Substitutions in a minibinder against an archaeal PadR protein

The surface covered by the binder was mostly helical, rich in aromatic side chains and methionines, with charged residues among them. It belonged to the target, an archaeal transcription regulator PadR N-terminal domain-containing protein. The binder was a chain of 86 residues in three helices. All structures and outcomes described here were computed predictions, plausible but untested by experiment.

Target sequence: MGEKKGIINMLIIKFLSDSPSTGYELMKKIEKVLGRRPSSGTIYPALKSLERSGLIESCREGKRIIYRLTTLGTEHLARFKEMKKEYLEWYEGMRKAFGEVFPTMKKDIDEMKLIFTYEVLSPLRDIIAELRDSGVDEREIRKVIEEARRRLKSLL

Starting binder sequence: GLEEEFEETGRESYEAISDALFSKHFSGEGTPEEYFEEAKEYLDEYIEYVESVIEELEEEGSDDPEDKRVYRKAKTLLKQLKKLRQ

Here is the predicted structure of the unmutated complex.
């Protein structure tokens, strides 16, 4: 099964919205989401295509090439997020139907579910990762998460 | 056989729908609304294909196990995909 260009492009844009990155750093970040690392033959053509479209740009910092979103790239991500709920719910239904009927497609189909979950929860996941990296006690992190859970539940 | 053809057509359609929504959206051209409408058109085309498969199999009345598997898959898929059509 080959790599899906749309998935890779979306993840590149998402990760660059968090911070500028090298192609190698992007490969590693994508691997954490998908459970498999995209090849250089997949990611670098995607980066080149996004740069040609004006959505990202690169600059050299020493011996490294750093990619970042342009203003246009940021605006496109914002437009995508505005429309996300309606058409991702539609796509979720379509994805579920195909995955139920065609088990051989389930892995590729489940990748889109992971991308949606990552996008919704990524600010929280990022902050939690920073807290853990700083040595904050796991019990304190859990306490805050439980408080957040209670407050969200009260909005029902 | 028929089952392999049915699955491959499904895969091609799923990929076209996904490409319309995600690859073209991040190309720097068009709007999310335009890509969503394109994806819906591809879904409608696939639904018509699934309907034609069901009709053909009902006319033949085949007892072939492969045809029966495809028929069940097509009926299930059609039911679920029609819920998405407006």

Every substitution was made in the binder. Each mutant was built from and compared with the template, meaning the best design so far, which was at first the starting binder.

1. Compared with the template, the mutant carrying S18T, A39S and L43S showed a loss of predicted affinity. Binder Ser18 had hydrogen-bonded to target Tyr91, while binder Ala39 and Leu43 had rested against target Trp90. The mutant could not be placed reliably, but two serines probably made poor partners for a broad indole ring.

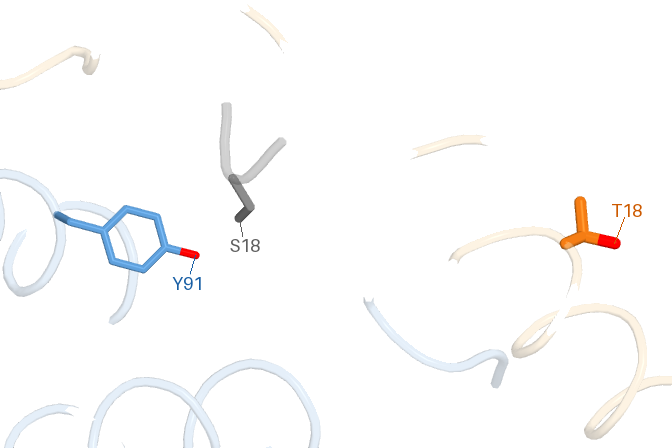
S18T laid onto the template's pose, with the old side chain in gray, the new in orange and target Tyr91 in blue. Only one of the repeated predictions is pictured each time, with dashes for its possible hydrogen bonds; the text follows the consensus of the predictions, so the two can differ.

2. The predicted consequence of S23Q, F26L and E33Y was weakened binding. Binder Phe26 had nestled among target Met10, Ile13 and Phe80, and binder Ser23 had hydrogen-bonded to the backbone of target Gly6. Their replacements only grazed a different patch, suggesting a lost anchor. Binder Tyr33 kept the contact with target Met83.

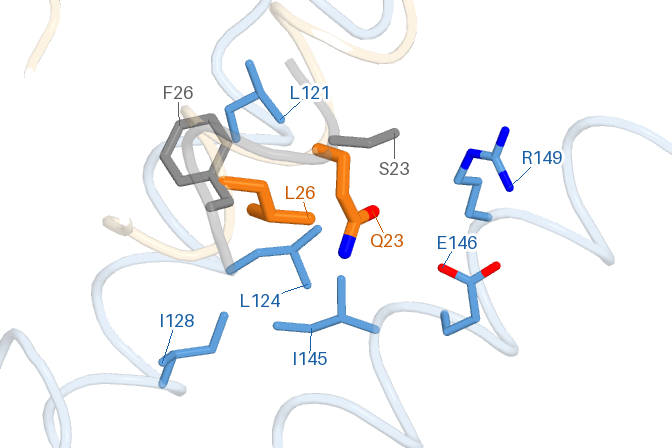
F26L and S23Q, with the template laid onto the mutant's pose, near target Leu121, Ile128, Ile145 and Arg149.

3. With R11I, E15W and E33W, the binder's modelled hold on the target loosened. Binder Arg11 and Glu15 had formed salt bridges with target Asp108 and Lys4, respectively. All three new side chains lay against target methionines, and the binder shifted. Nonpolar contact apparently did not make up for the lost charge pairs.

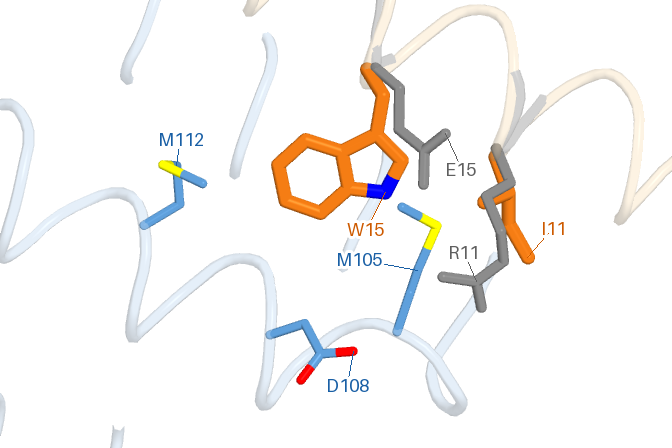
R11I and E15W, with the template laid onto the mutant's pose, near target Met105, Asp108 and Met112.

4. As a variant of the template, F6N with E7R and S23Y was predicted to be a far weaker binder. Early in helix 1, binder Phe6 and Glu7 had covered target Phe102, and the glutamate had hydrogen-bonded to target Thr104. No dependable complex emerged, so lost aromatic packing and crowding by the new tyrosine were only possible causes.

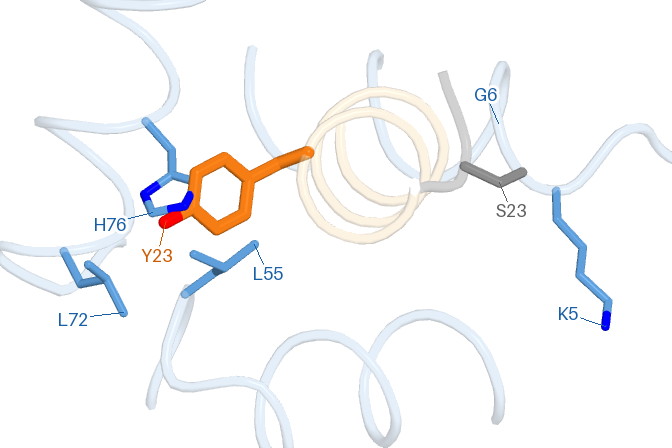
S23Y laid onto the template's pose, beside target Lys5, Gly6 and Leu55.

5. Relative to the template, the mutant carrying G10A and F22P showed essentially no change in computed affinity. The methyl group of binder Ala10 met target Phe98 and Phe102, which glycine had scarcely reached. Binder Phe22 had touched target Met10, Phe80, Tyr91 and Met112, whereas proline found no consistent partner. A gain may have offset a loss, and the template was retained.

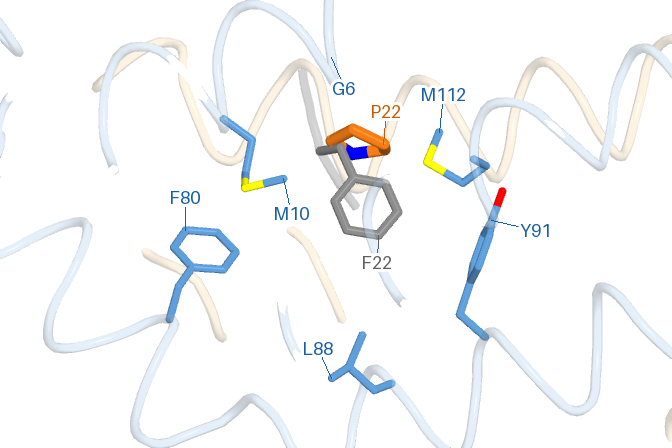
F22P with target Met10, Phe80, Tyr91 and Met112.

6. The computed result of Y14F and L21E was weaker binding. Binder Phe14 kept the tyrosine's packing but lacked its hydrogen bond to target Tyr91. Binder Leu21 had sat against target Tyr87, Trp90 and Tyr91, while glutamate made no lasting contact, perhaps because a charge is costly to bury among aromatic rings.

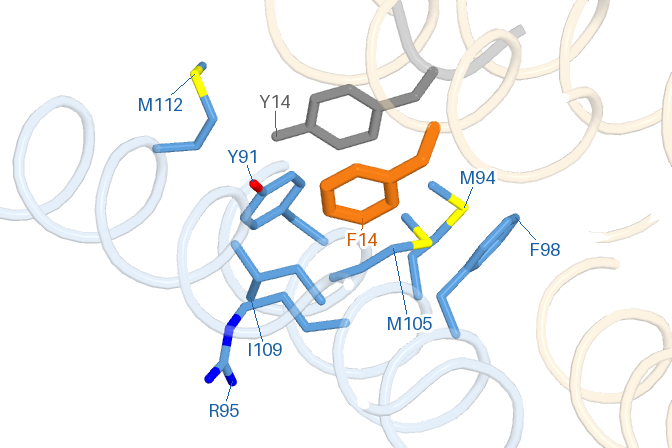
Y14F among target Tyr91, Met94, Phe98, Met105 and Ile109.

7. With H25D and E33W, the predicted grip on the target slackened. Binder His25 had leaned on target Phe80, but aspartate lay against target Gly6 instead, and binder Trp33 still reached target Met83. A small charged group may have suited the aromatic patch less than a ring, although the tryptophan could also have contributed.

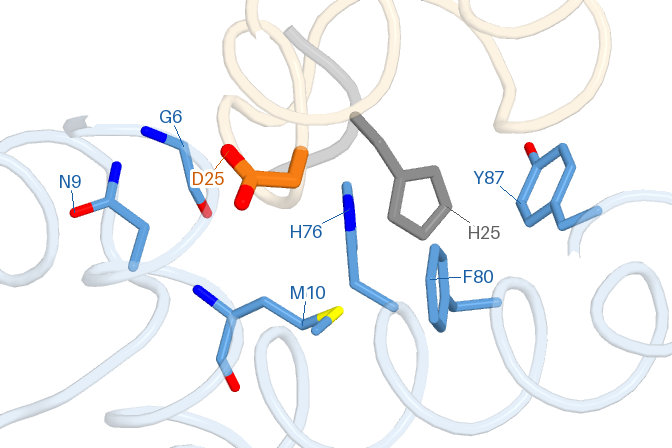
H25D with target Gly6, His76, Phe80 and Tyr87.

8. The variant with E15D and L77N was predicted to bind about as well as the template. The shorter binder Asp15 lost the salt bridge to target Lys4. In helix 3, binder Asn77 kept contact with target Val101 but left Ala97 and Phe102. Neither original side chain therefore seemed essential, and the template stayed the same.

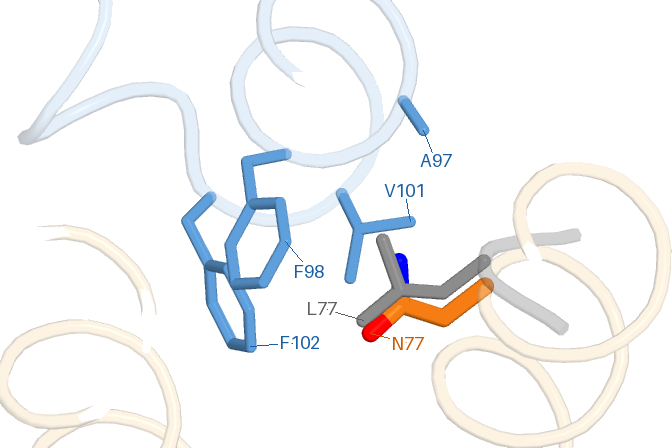
L77N beside target Ala97, Val101 and Phe102.

9. Against the template, the mutant carrying E7V, L81K and L84R lost predicted affinity. Binder Leu81 had covered target Ala97 and Phe98, and binder Leu84 had covered target Gly93 and Met94. The mutant's position was uncertain, but charges plausibly suited this nonpolar strip poorly, and valine could not replace the glutamate's hydrogen bond to target Thr104.

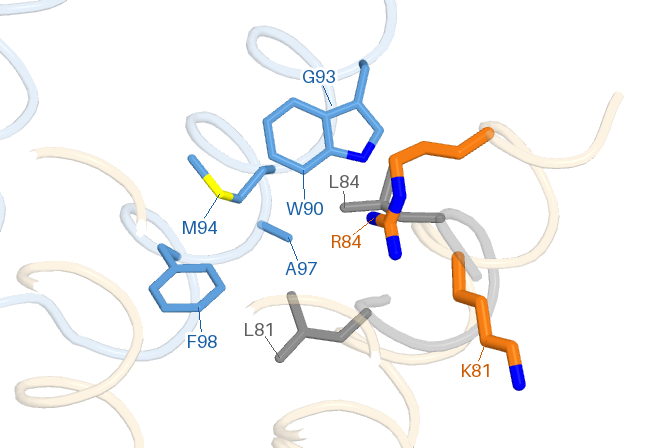
L81K and L84R with target Gly93, Met94, Ala97 and Phe98.

10. The predicted consequence of G10A, S23A and L77Q was strengthened binding. Binder Ala10 again met target Phe98 and Phe102, binder Ala23 gave up the hydrogen bond to target Gly6, and binder Gln77 formed one to the backbone of target Ala97. Elsewhere, binder His25 gained hydrogen bonds to target His76 and Tyr87, while binder Tyr14 and Ser18 lost theirs to target Tyr91. No single substitution could be credited, and all three passed into the new template.

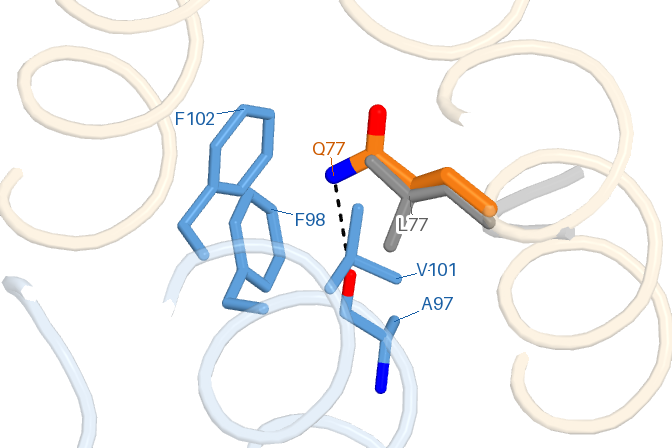
L77Q beside target Ala97, Phe98, Val101 and Phe102.

11. With A10Y, A23T and F36K, the modelled hold loosened greatly. Binder Ala10 had fitted against two target phenylalanines, and binder Phe36 in helix 2 had spanned target Met83, Glu86, Tyr87 and Trp90. No reliable arrangement was found. Tyrosine may have been too large for its space, and lysine a poor substitute for a flat ring.

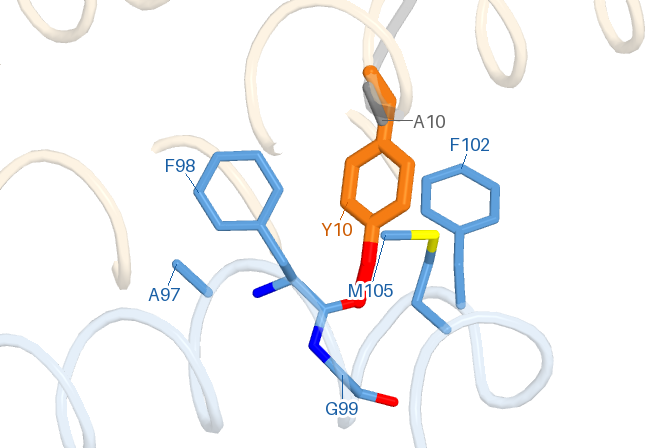
A10Y among target Phe98, Phe102 and Met105.

12. As a variant of the template, R11P with I17N and F36Y was computed to be a much weaker binder. Binder Arg11 had touched target Thr104 and Met105, and binder Ile17 had lain against target Trp90 and Met94. Proline may have distorted helix 1, and asparagine put an amide at a nonpolar site. Without a trustworthy complex, the added hydroxyl of binder Tyr36 could not be judged.

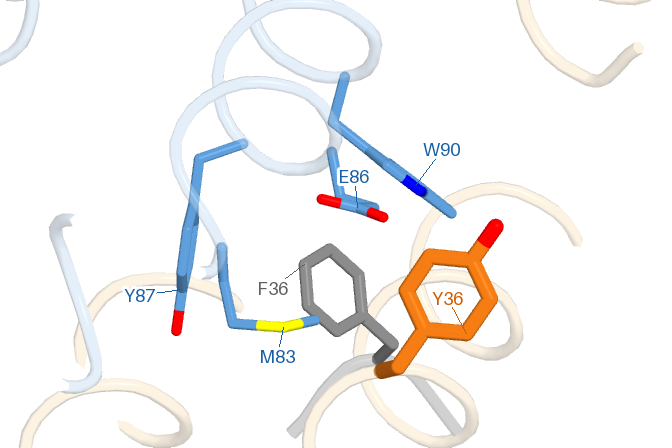
F36Y laid onto the template's pose, with target Met83, Glu86, Tyr87 and Trp90.

13. Compared with the template, the mutant carrying F22P and Q80L showed a large gain in predicted affinity. Binder Phe22 had touched target Met10, Phe80 and Ile115, whereas proline settled against target Gly6 and Met10. Binder Asp19 now reached target Lys4 and hydrogen-bonded to the backbone of target Gly6, suggesting that the smaller ring allowed a closer approach. Binder Leu80 kept contact with target Ala97 but not Lys96. Since F22P had brought no net gain in mutant 5, any benefit probably depended on the surrounding sequence. Both substitutions joined the template.

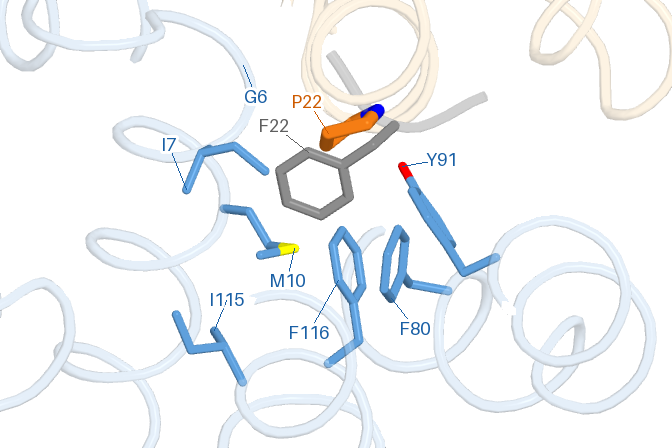
F22P with target Gly6, Met10, Phe80 and Ile115.

14. The expected consequence of I17L, A23N and H25L was greatly weakened binding. Binder His25 had engaged target His76, Arg79, Phe80 and Tyr87 through hydrogen bonds and packing, but leucine retained only the phenylalanine contact. Binder Leu17 lost target Trp90 and Met94, and binder Asn23 merely brushed the surface. The loss of both polar bonding and nonpolar fit probably contributed.

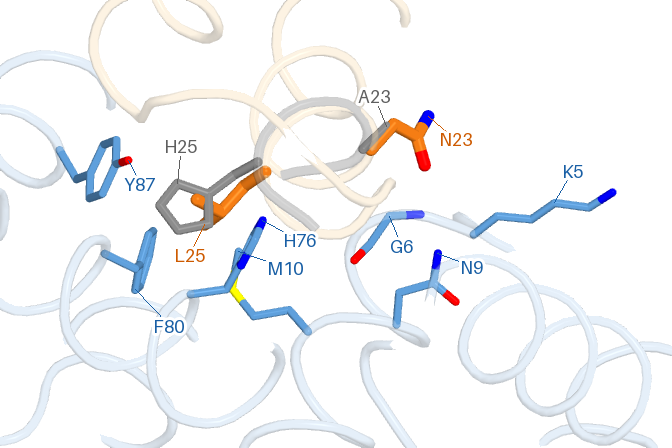
H25L and A23N with target Gly6, Asn9, His76, Phe80 and Tyr87.

15. With A23N, H25I and L80A, the predicted hold became far looser. Binder Ile25 rested on target Phe80 and Tyr87 without the histidine's hydrogen bonds, and binder Tyr35 lost target Arg79. Binder Asn23 hydrogen-bonded to the backbone of target Gly6, and binder Ala80 still touched target Ala97. This again implicated the histidine, although A23N was also shared with mutant 14.

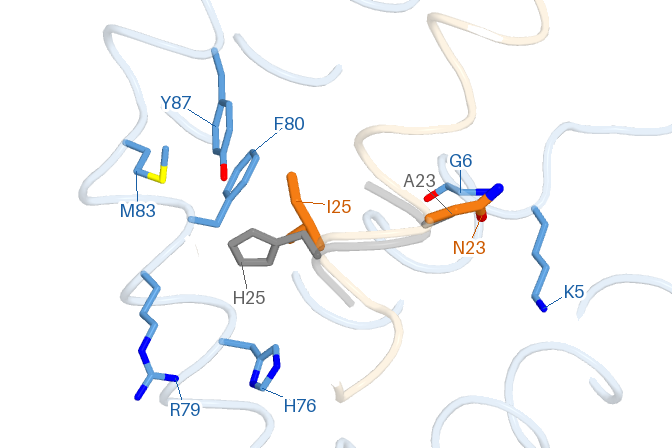
H25I and A23N with target Gly6, Arg79, Phe80 and Tyr87.

16. The variant with P22F, Q77N and L80Q was predicted to be a weaker binder than the template. Binder Phe22 reached target Tyr87, Met112 and Phe116, but binder Asp19 lost target Lys4 and Gly6, consistent with a bulky ring obstructing close approach. Binder Asn77 kept the hydrogen bond to target Ala97, and binder Gln80 regained target Lys96.

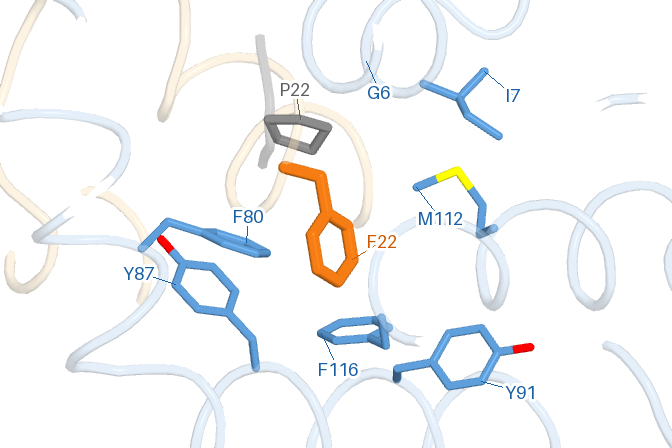
P22F with target Gly6, Tyr87, Met112 and Phe116.

The best design overall was mutant 13, which carried G10A, F22P, S23A, L77Q and Q80L and was predicted to bind far better than the starting binder.

Final binder sequence: GLEEEFEETARESYEAISDALPAKHFSGEGTPEEYFEEAKEYLDEYIEYVESVIEELEEEGSDDPEDKRVYRKAKTQLKLLKKLRQ

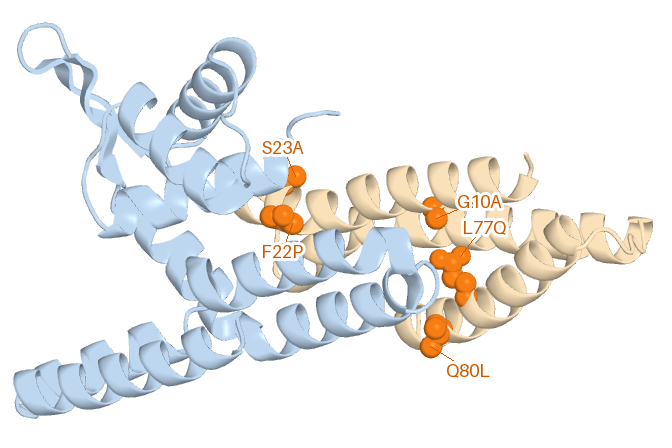
The whole final complex, with the target in pale blue, the binder in pale orange and side chains that differ from the start as orange spheres.

The predictions favored a broad nonpolar face with well-placed polar groups, although the role of each position was inferred from combined substitutions. Binder Tyr14, Ile17, Leu21, Phe36, Leu43, Leu81 and Leu84 covered the target helix bearing Tyr87, Trp90, Met94 and Phe98. At one end, binder Phe6 and the small Ala10 met target Phe102. At the other, binder Phe26 lay among target Met10, Ile13 and Phe80, and binder His25 supplied a ring that could also hydrogen-bond.

The favored binder also combined compact residues at positions 22 and 23 with leucine at 80, and used Asp19 and Gln77 to reach the target backbone and Arg11 to pair with target Asp108. The predictions disfavored combinations that put charged or small polar side chains in the central nonpolar face, added bulk at binder positions 10, 23 or 33, placed proline at 11, or removed His25.